Engineer: The target is Plasmid stabilization protein: MTINYSKQAIKFLKKQDKPTRERIINAINLLPDGDVKKLQGQSAYRLRVGDFRILFDKNGNILFIEKIDNRGQVYK

The starting nanobody, numbered sequentially along its chain: QLQLVESGGGLVQAGGSMRLSCAASGSIDGVLMGWHRQAPGKQRELVAAILGDITFYDDSVKGRFTISRDNTKNTVYLQMNSLKVEDTAVYYCARFLGLRRGPSYWGQGTQVTVSS

The predicted pose of the binder on its target:
Amino acid sequence: MTINYSKQAIKFLKKQDKPTRERIINAINLLPDGDVKKLQGQSAYRLRVGDFRILFDKNGNILFIEKIDNRGQVYK
Amino acid sequence: QLQLVESGGGLVQAGGSMRLSCAASGSIDGVLMGWHRQAPGKQRELVAAILGDITFYDDSVKGRFTISRDNTKNTVYLQMNSLKVEDTAVYYCARFLGLRRGPSYWGQGTQVTVSS
Repeated sequence: MTINYSKQAIKFLKKQDKPTRERIINAINLLPDGDVKKLQGQSAYRLRVGDFRILFDKNGNILFIEKIDNRGQVYK
Repeated sequence: QLQLVESGGGLVQAGGSMRLSCAASGSIDGVLMGWHRQAPGKQRELVAAILGDITFYDDSVKGRFTISRDNTKNTVYLQMNSLKVEDTAVYYCARFLGLRRGPSYWGQGTQVTVSS
């Protein structure tokens, strides 16, 4: 299983302090474990880490981290 | 499958420098890449990782090692300065697999030996 990060996800992580970046990355590395929901009507999923939400999809052996943001911003 | 080939290891005197390279068979853009090491009788441990421009270092190497990448060559580098005998290990390039670690995502490793 390969994890690829979007440019938005990398930019978002770069803005966070070191403990927050590591917490989010560690949680992503544990997928599909964690607080995961499939988004209705889509092939996408949401992982929650504290106040952060991670939008990702799965295509074969690839998990694509599409967007990371605070709650309420990821779905837009 | 992304294949990884490490190079650049060898024997170096304490206080010296060495640069490791990891050539990937495909794009490393958007991929969390890292270096791990394993000293005799010890578990593999993360040394450094890179995602885009974001870098991560174990405390034991912070300030002495620098990880970098060249996406046009699909290559990750580890510049190791101020080497200590404690840095002696086999160094492995790895890509971070998000579910569970598996032994098949490691390269073959390159030996770094630091003599006093």

Analyst: All structures and binding effects here are computed predictions, not measurements.

Engineer: The first candidate changes the binder's CDR3, Leu97 to Asn and Ser104 to Asn. Leu97 grazes target Met1, Thr2, Ile3 and Asn29, while Ser104 has no regular partner. Hypothetically, would binding be worse or better?

Analyst: Worse, by prediction, so the start remains the working design. No reliable binding arrangement emerges, and those faint contacts don't explain why.

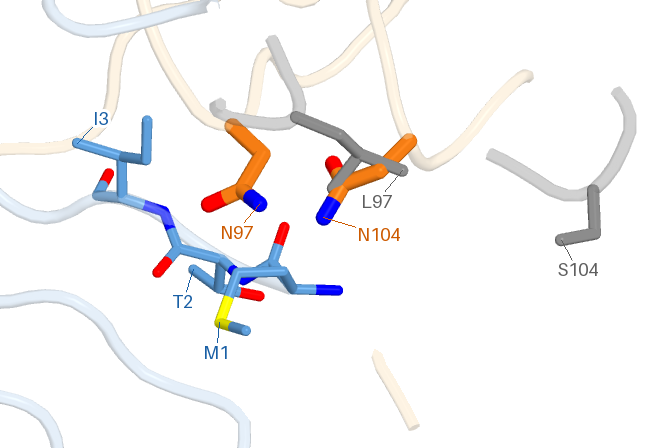
Leu97 to Asn and Ser104 to Asn overlaid on the earlier pose, with old side chains gray, new ones orange, and target Met1, Thr2 and Ile3 blue. Here and below, any dashes link polar atoms that lie close in one sampled model; the text follows the consensus of the predictions, so the two can differ.

Engineer: Next are Val31 to Tyr in CDR1, Asp53 to Glu in CDR2, and Leu97 to Asn. Val31 brushes target Ile3 and Asn4, Asp53 forms a salt bridge with target Lys14, and Leu97 has those same light contacts. Gain, loss or neutral?

Analyst: A predicted loss, with no dependable placement. Disturbing the salt bridge might contribute, but the edits can't be separated.

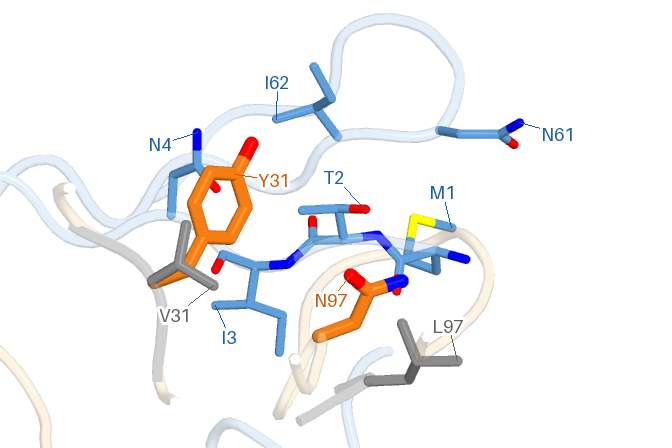
Leu97 to Asn and Val31 to Tyr overlaid on the earlier pose, near target Met1, Thr2, Ile3 and Asn4.

Engineer: Take Gly30 to Phe, Gly52 to Leu and Arg95 to Asn, one in each CDR. Gly30 shares a backbone hydrogen bond with target Tyr5, Gly52 makes no lasting contact, and Arg95 rests against target Thr2. Does this weaken or strengthen binding?

Analyst: It weakens predicted binding and leaves the pose uncertain. Bulky replacements for glycine may crowd the interface or distort the loops.

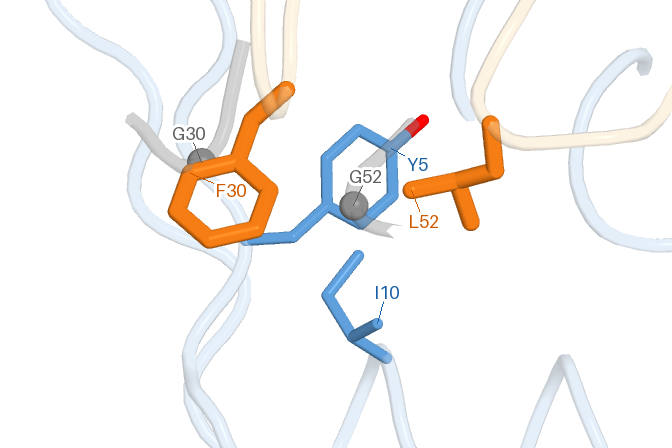
Gly30 to Phe and Gly52 to Leu beside target Tyr5 and Ile10.

Engineer: Now Val31 to Tyr with Ser104 to Asn. Val31 lightly meets target Ile3 and Asn4, and Ser104 has no consistent contact. Weaker or stronger?

Analyst: Weaker as modelled, with no clear pose. Both candidates containing Asn104 fare worse, though neither isolates it.

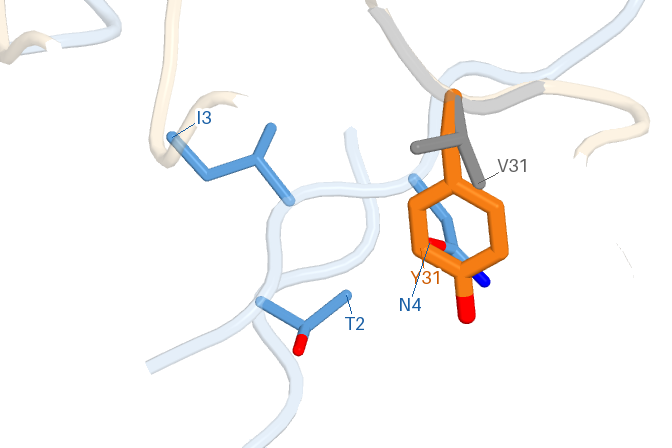
Val31 to Tyr overlaid on the earlier pose, near target Thr2, Ile3 and Asn4.

Engineer: Consider Leu97 to Asn with Gly102 to Pro, both in CDR3. Leu97 skims the target's first residues and Asn29, while Gly102 has no stable partner. Would this tighten or loosen the grip?

Analyst: Tighten it, by prediction, making this the working design. Asn97 grazes target Met1 and Asn29, and Pro102 makes no lasting contact. Binder Arg95 gains a hydrogen bond to target Thr2, while Phe96 leaves target Asn29 and Arg100 loses its salt bridge to target Asp33. Proline restricts the backbone, so it may favor a loop shape that suits Asn97, but its effect alone is unknown.

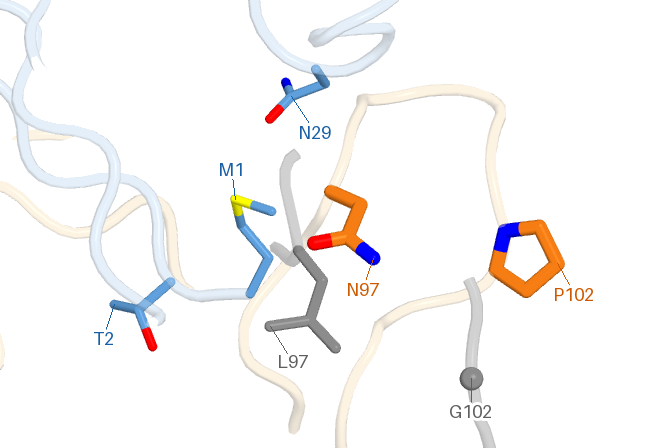
Leu97 to Asn and Gly102 to Pro with target Met1, Thr2 and Asn29.

Engineer: On that design, try Val31 to Tyr and, in CDR3, Phe96 to Met. Val31 just reaches target Ile3 and Asn4, and Phe96 now lacks a regular partner. Does this improve binding, or is it a liability?

Analyst: It improves predicted binding, and both edits carry forward. Tyr31 lies against target Thr2, Ile3 and Asn4, while Met96 stays unengaged. The backbones of binder Asp29 and Gly30 gain hydrogen bonds to target Asn4, although Arg95 loses its hydrogen bond and packing with target Thr2. The broad ring plausibly covers this strand better than valine. Earlier candidates with Tyr31 fare worse, so any benefit seems to depend on the accompanying residues.

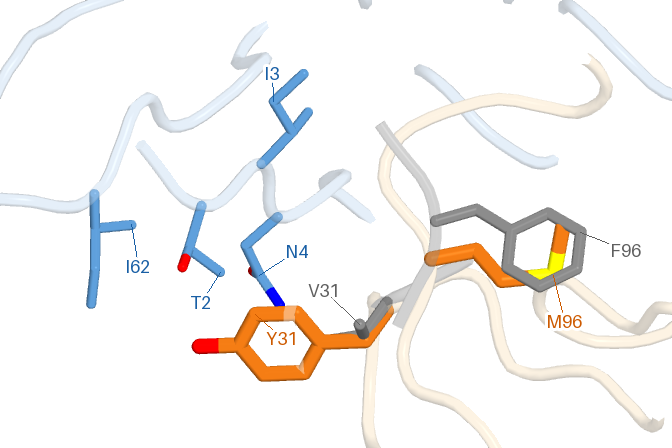
Val31 to Tyr and Phe96 to Met with target Thr2, Ile3, Asn4 and Ile62.

Engineer: Next come Asp53 to Glu and, in CDR3, Arg100 to Lys and Arg101 to Thr. Asp53 packs and pairs its charge with target Lys14, Arg100 brushes target Asn26, and Arg101 leans on target Asn29. Would binding be worse or better?

Analyst: Better, as computed, and this becomes the working design. Glu53 still lies against target Lys14, without the salt bridge, and Lys100 only brushes target Asn26. Thr101 hydrogen bonds to target Asn29, and binder Asn97 gains packing against target Ile3. A short hydroxyl side chain may help CDR3 settle against the helix, though no single edit can take the credit.

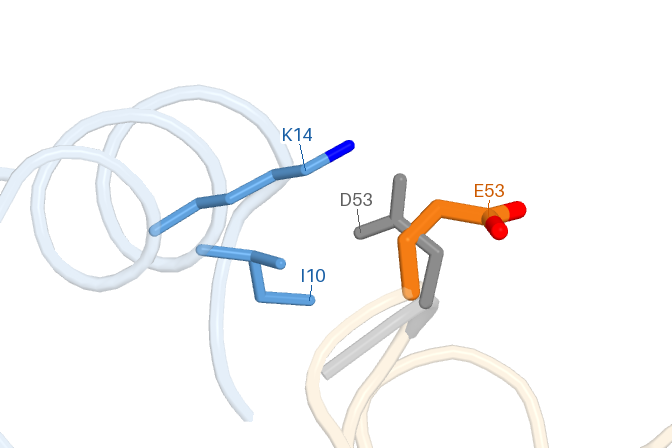
Asp53 to Glu beside target Ile10 and Lys14.

Engineer: What about Ile54 to Gly in CDR2, with Asn97 to Asp? Ile54 nestles among target Ile10, Leu13, Lys14 and Arg21. Asn97 touches target Ile3 and hydrogen bonds to the backbone of Met1 and Ile3. Gain, loss or neutral?

Analyst: A large predicted loss, without a reliable pose. Glycine removes a hydrophobic side chain, and aspartate replaces a hydrogen bond donor with a negative charge. Either could undo an anchor.

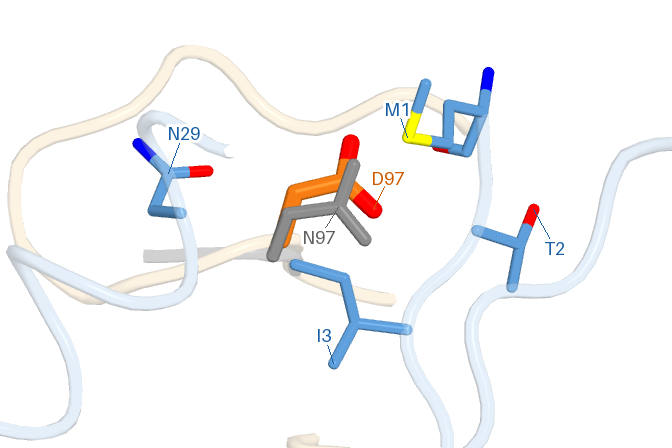
Asn97 to Asp overlaid on the earlier pose, near target Met1, Thr2, Ile3 and Asn29.

Engineer: Try Gly52 to Ala with Leu99 to Arg in CDR3. Gly52 grazes target Ile10, and Leu99 sits against target Glu22. Does this weaken or strengthen binding?

Analyst: It greatly weakens modelled binding, and the placement is unresolved. Arginine might pair with glutamate in principle, but no benefit shows here. Position 52 may need glycine's small size or flexibility, which would also fit the earlier leucine candidate.

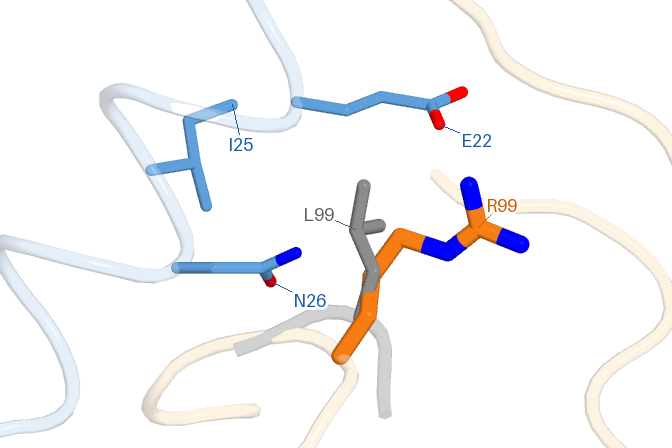
Leu99 to Arg overlaid on the earlier pose, near target Glu22, Ile25 and Asn26.

Engineer: Now Gly98 to Asn and Thr101 to Ser, in CDR3. Both existing residues hydrogen bond to target Asn29, Gly98 through its backbone. Weaker or stronger?

Analyst: Much weaker by prediction, with no trustworthy pose. Serine keeps the hydroxyl but lacks threonine's methyl group, while asparagine may alter a turn that glycine permits. Either could misalign the bonds to target Asn29.

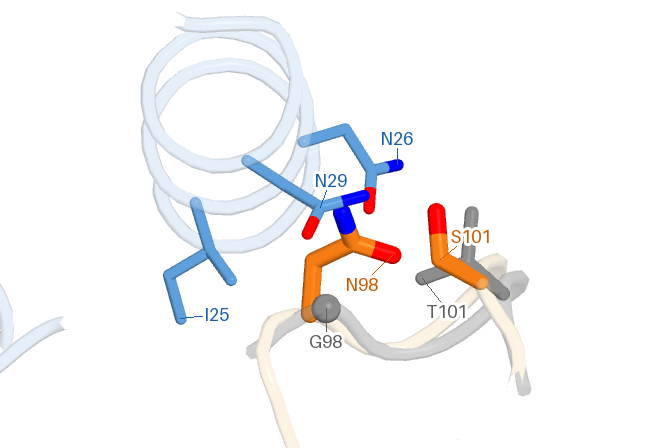
Gly98 to Asn and Thr101 to Ser overlaid on the earlier pose, near target Ile25, Asn26 and Asn29.

Engineer: Consider Leu51 to Tyr in CDR2, with Arg95 to Tyr. Leu51 fits against target Tyr5 and Ile10, and Arg95 now only skims target Thr2. Would these tighten or loosen the grip?

Analyst: Loosen it greatly, the prediction says, leaving no clear arrangement. The space that holds leucine may not accommodate a larger ring with a polar tip, although Tyr95 could also contribute.

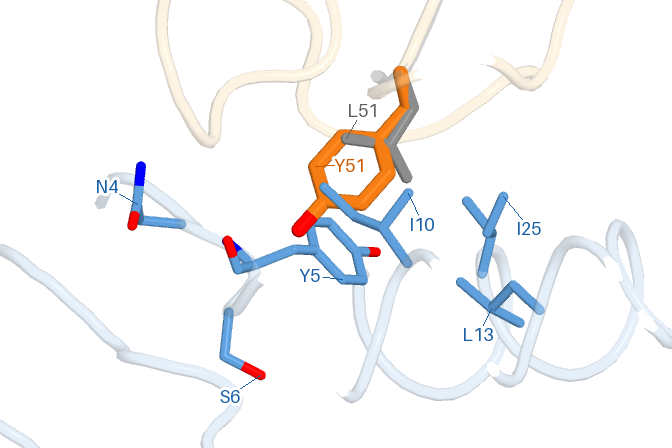
Leu51 to Tyr overlaid on the earlier pose, near target Tyr5, Ile10, Leu13 and Ile25.

Engineer: In CDR1, take Gly30 to Asp and Tyr31 to Glu. Gly30's backbone bonds to target Asn4 and Tyr5, and Tyr31 covers target Thr2, Ile3 and Asn4. An improvement or a liability?

Analyst: A major predicted liability, with the pose uncertain. The edits remove the ring and put acidic groups beside binder Asp29. Lost packing, charge repulsion or a constrained backbone could each spoil the pairing with the target strand.

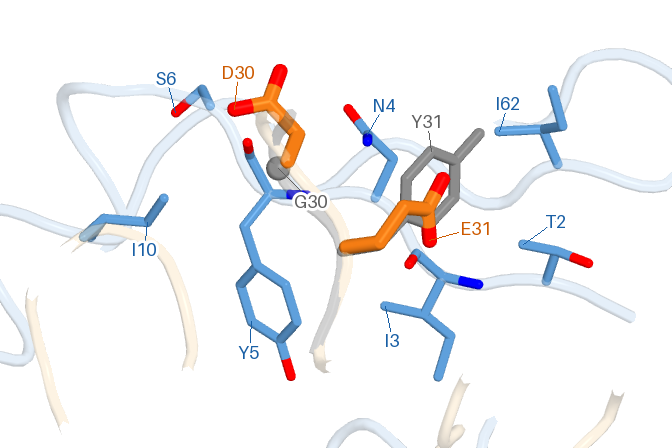
Gly30 to Asp and Tyr31 to Glu overlaid on the earlier pose, near target Thr2, Ile3, Asn4 and Tyr5.

Engineer: Next are Glu53 to Gln and Gly98 to Ser. Glu53 lies along target Lys14, and Gly98's backbone bonds to target Asn29. Hypothetically, worse or better?

Analyst: Far worse as computed, with no dependable placement. Glutamine gives up a charge that may attract the lysine even without a salt bridge. Both candidates replacing Gly98 also fare badly, suggesting that glycine matters there, without proving it.

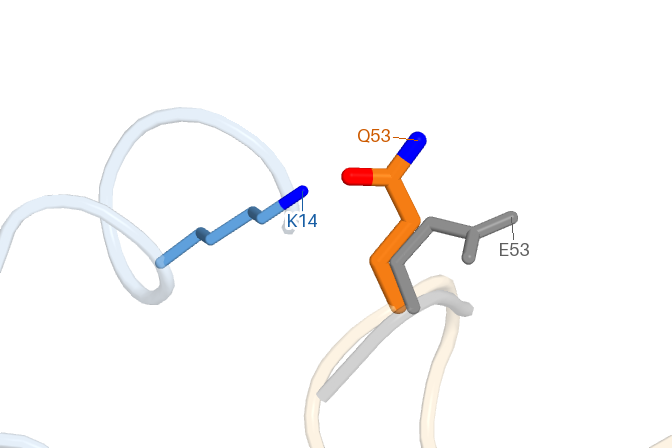
Glu53 to Gln overlaid on the earlier pose, near target Lys14.

Engineer: Now Leu99 to His with Lys100 to Asn. Leu99 rests on target Glu22, and Lys100 just reaches target Asn26. Would you label that gain, loss or neutral?

Analyst: A large predicted loss, again with an unresolved pose. Histidine, like arginine earlier, is more polar than leucine and may fit less well against the carbon portion of target Glu22. Asn100's share is unknown.

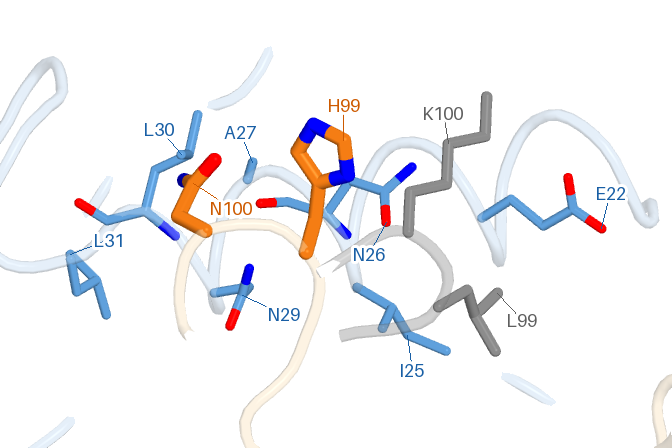
Leu99 to His and Lys100 to Asn overlaid on the earlier pose, near target Glu22, Ile25, Asn26 and Asn29.

Engineer: Try Glu53 to Asp and Asn97 to Asp. Glu53 contacts target Lys14, while Asn97 bonds to the backbone of target Met1 and Ile3 and leans on the latter. Does this weaken or strengthen binding?

Analyst: It sharply weakens predicted binding. Asp53 regains the salt bridge to target Lys14, but Asp97 merely grazes target Met1, Ile3 and Asn29, and binder Gly30 loses its bond to target Asn4. Losing the amide at 97 is the likelier cause, since charged aspartate cannot donate a side-chain hydrogen bond to a backbone carbonyl. The restored bridge doesn't compensate.

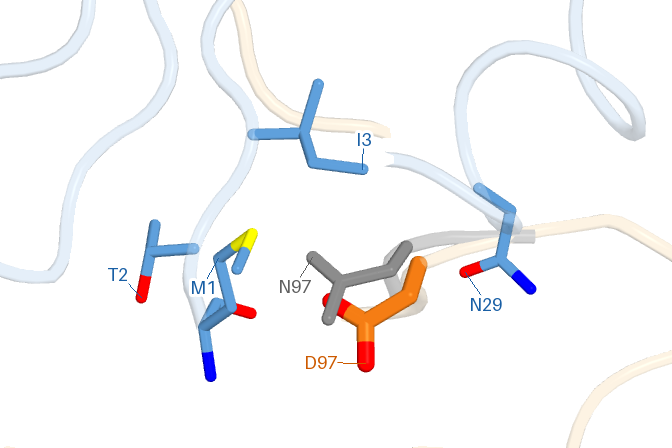
Asn97 to Asp beside target Met1, Thr2, Ile3 and Asn29.

Engineer: Consider Leu51 to Gln, Ile54 to Val and Lys100 to Leu. Leu51 meets target Tyr5 and Ile10, Ile54 sits among target Ile10, Leu13, Lys14 and Arg21, and Lys100 brushes target Asn26. Weaker or stronger?

Analyst: Much weaker as modelled, and the binder sits differently. Gln51 hydrogen bonds to the backbone of target Tyr5, Val54 meets target Lys7 and Ile10, and Leu100 lies against target Glu22 and Ile25. Reduced hydrophobic bulk in CDR2 and a new hydrophobic residue in CDR3 may together favor a poorer orientation.

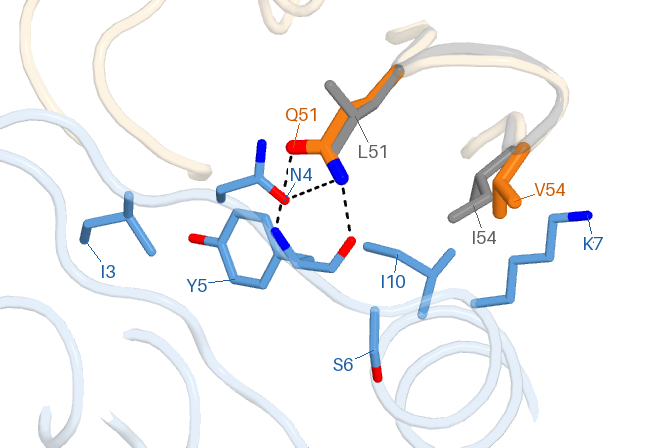
Ile54 to Val and Leu51 to Gln near target Tyr5, Lys7 and Ile10, with the old binder overlaid on the new pose.

Engineer: Which design comes out best overall?

Analyst: The working design, predicted to bind far better than the start. It carries Val31 to Tyr, Asp53 to Glu, Phe96 to Met, Leu97 to Asn, Arg100 to Lys, Arg101 to Thr and Gly102 to Pro, and its interface is modelled with confidence.

Its sequence is: QLQLVESGGGLVQAGGSMRLSCAASGSIDGYLMGWHRQAPGKQRELVAAILGEITFYDDSVKGRFTISRDNTKNTVYLQMNSLKVEDTAVYYCARMNGLKTPPSYWGQGTQVTVSS

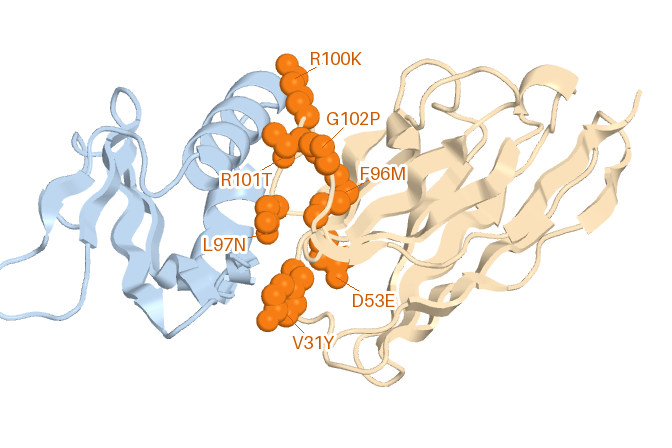
The final complex, with the target pale blue, the binder pale orange and side chains that differ from the start as orange spheres.

Engineer: What does this target want from a binder?

Analyst: Along the target's opening strand, the predictions favor backbone hydrogen bonds from binder Asp29 and Gly30, an aromatic ring at 31 and a neutral amide at 97. They favor hydrophobic Leu51 and Ile54 around target Ile10, Glu53 beside target Lys14, Phe56 against target Glu22 and Ile25, and Leu99 against target Glu22. Binder Gly98 and Thr101 supply hydrogen bonds to target Asn29, with Pro102 perhaps shaping their loop.

Because the edits come in groups, warnings about single positions are inferences. The predictions disfavor replacing the binder's glycines at 30, 52 and 98, placing acids at 30, 31 or 97, shrinking Ile54, and exchanging Leu51 or Leu99 for more polar side chains.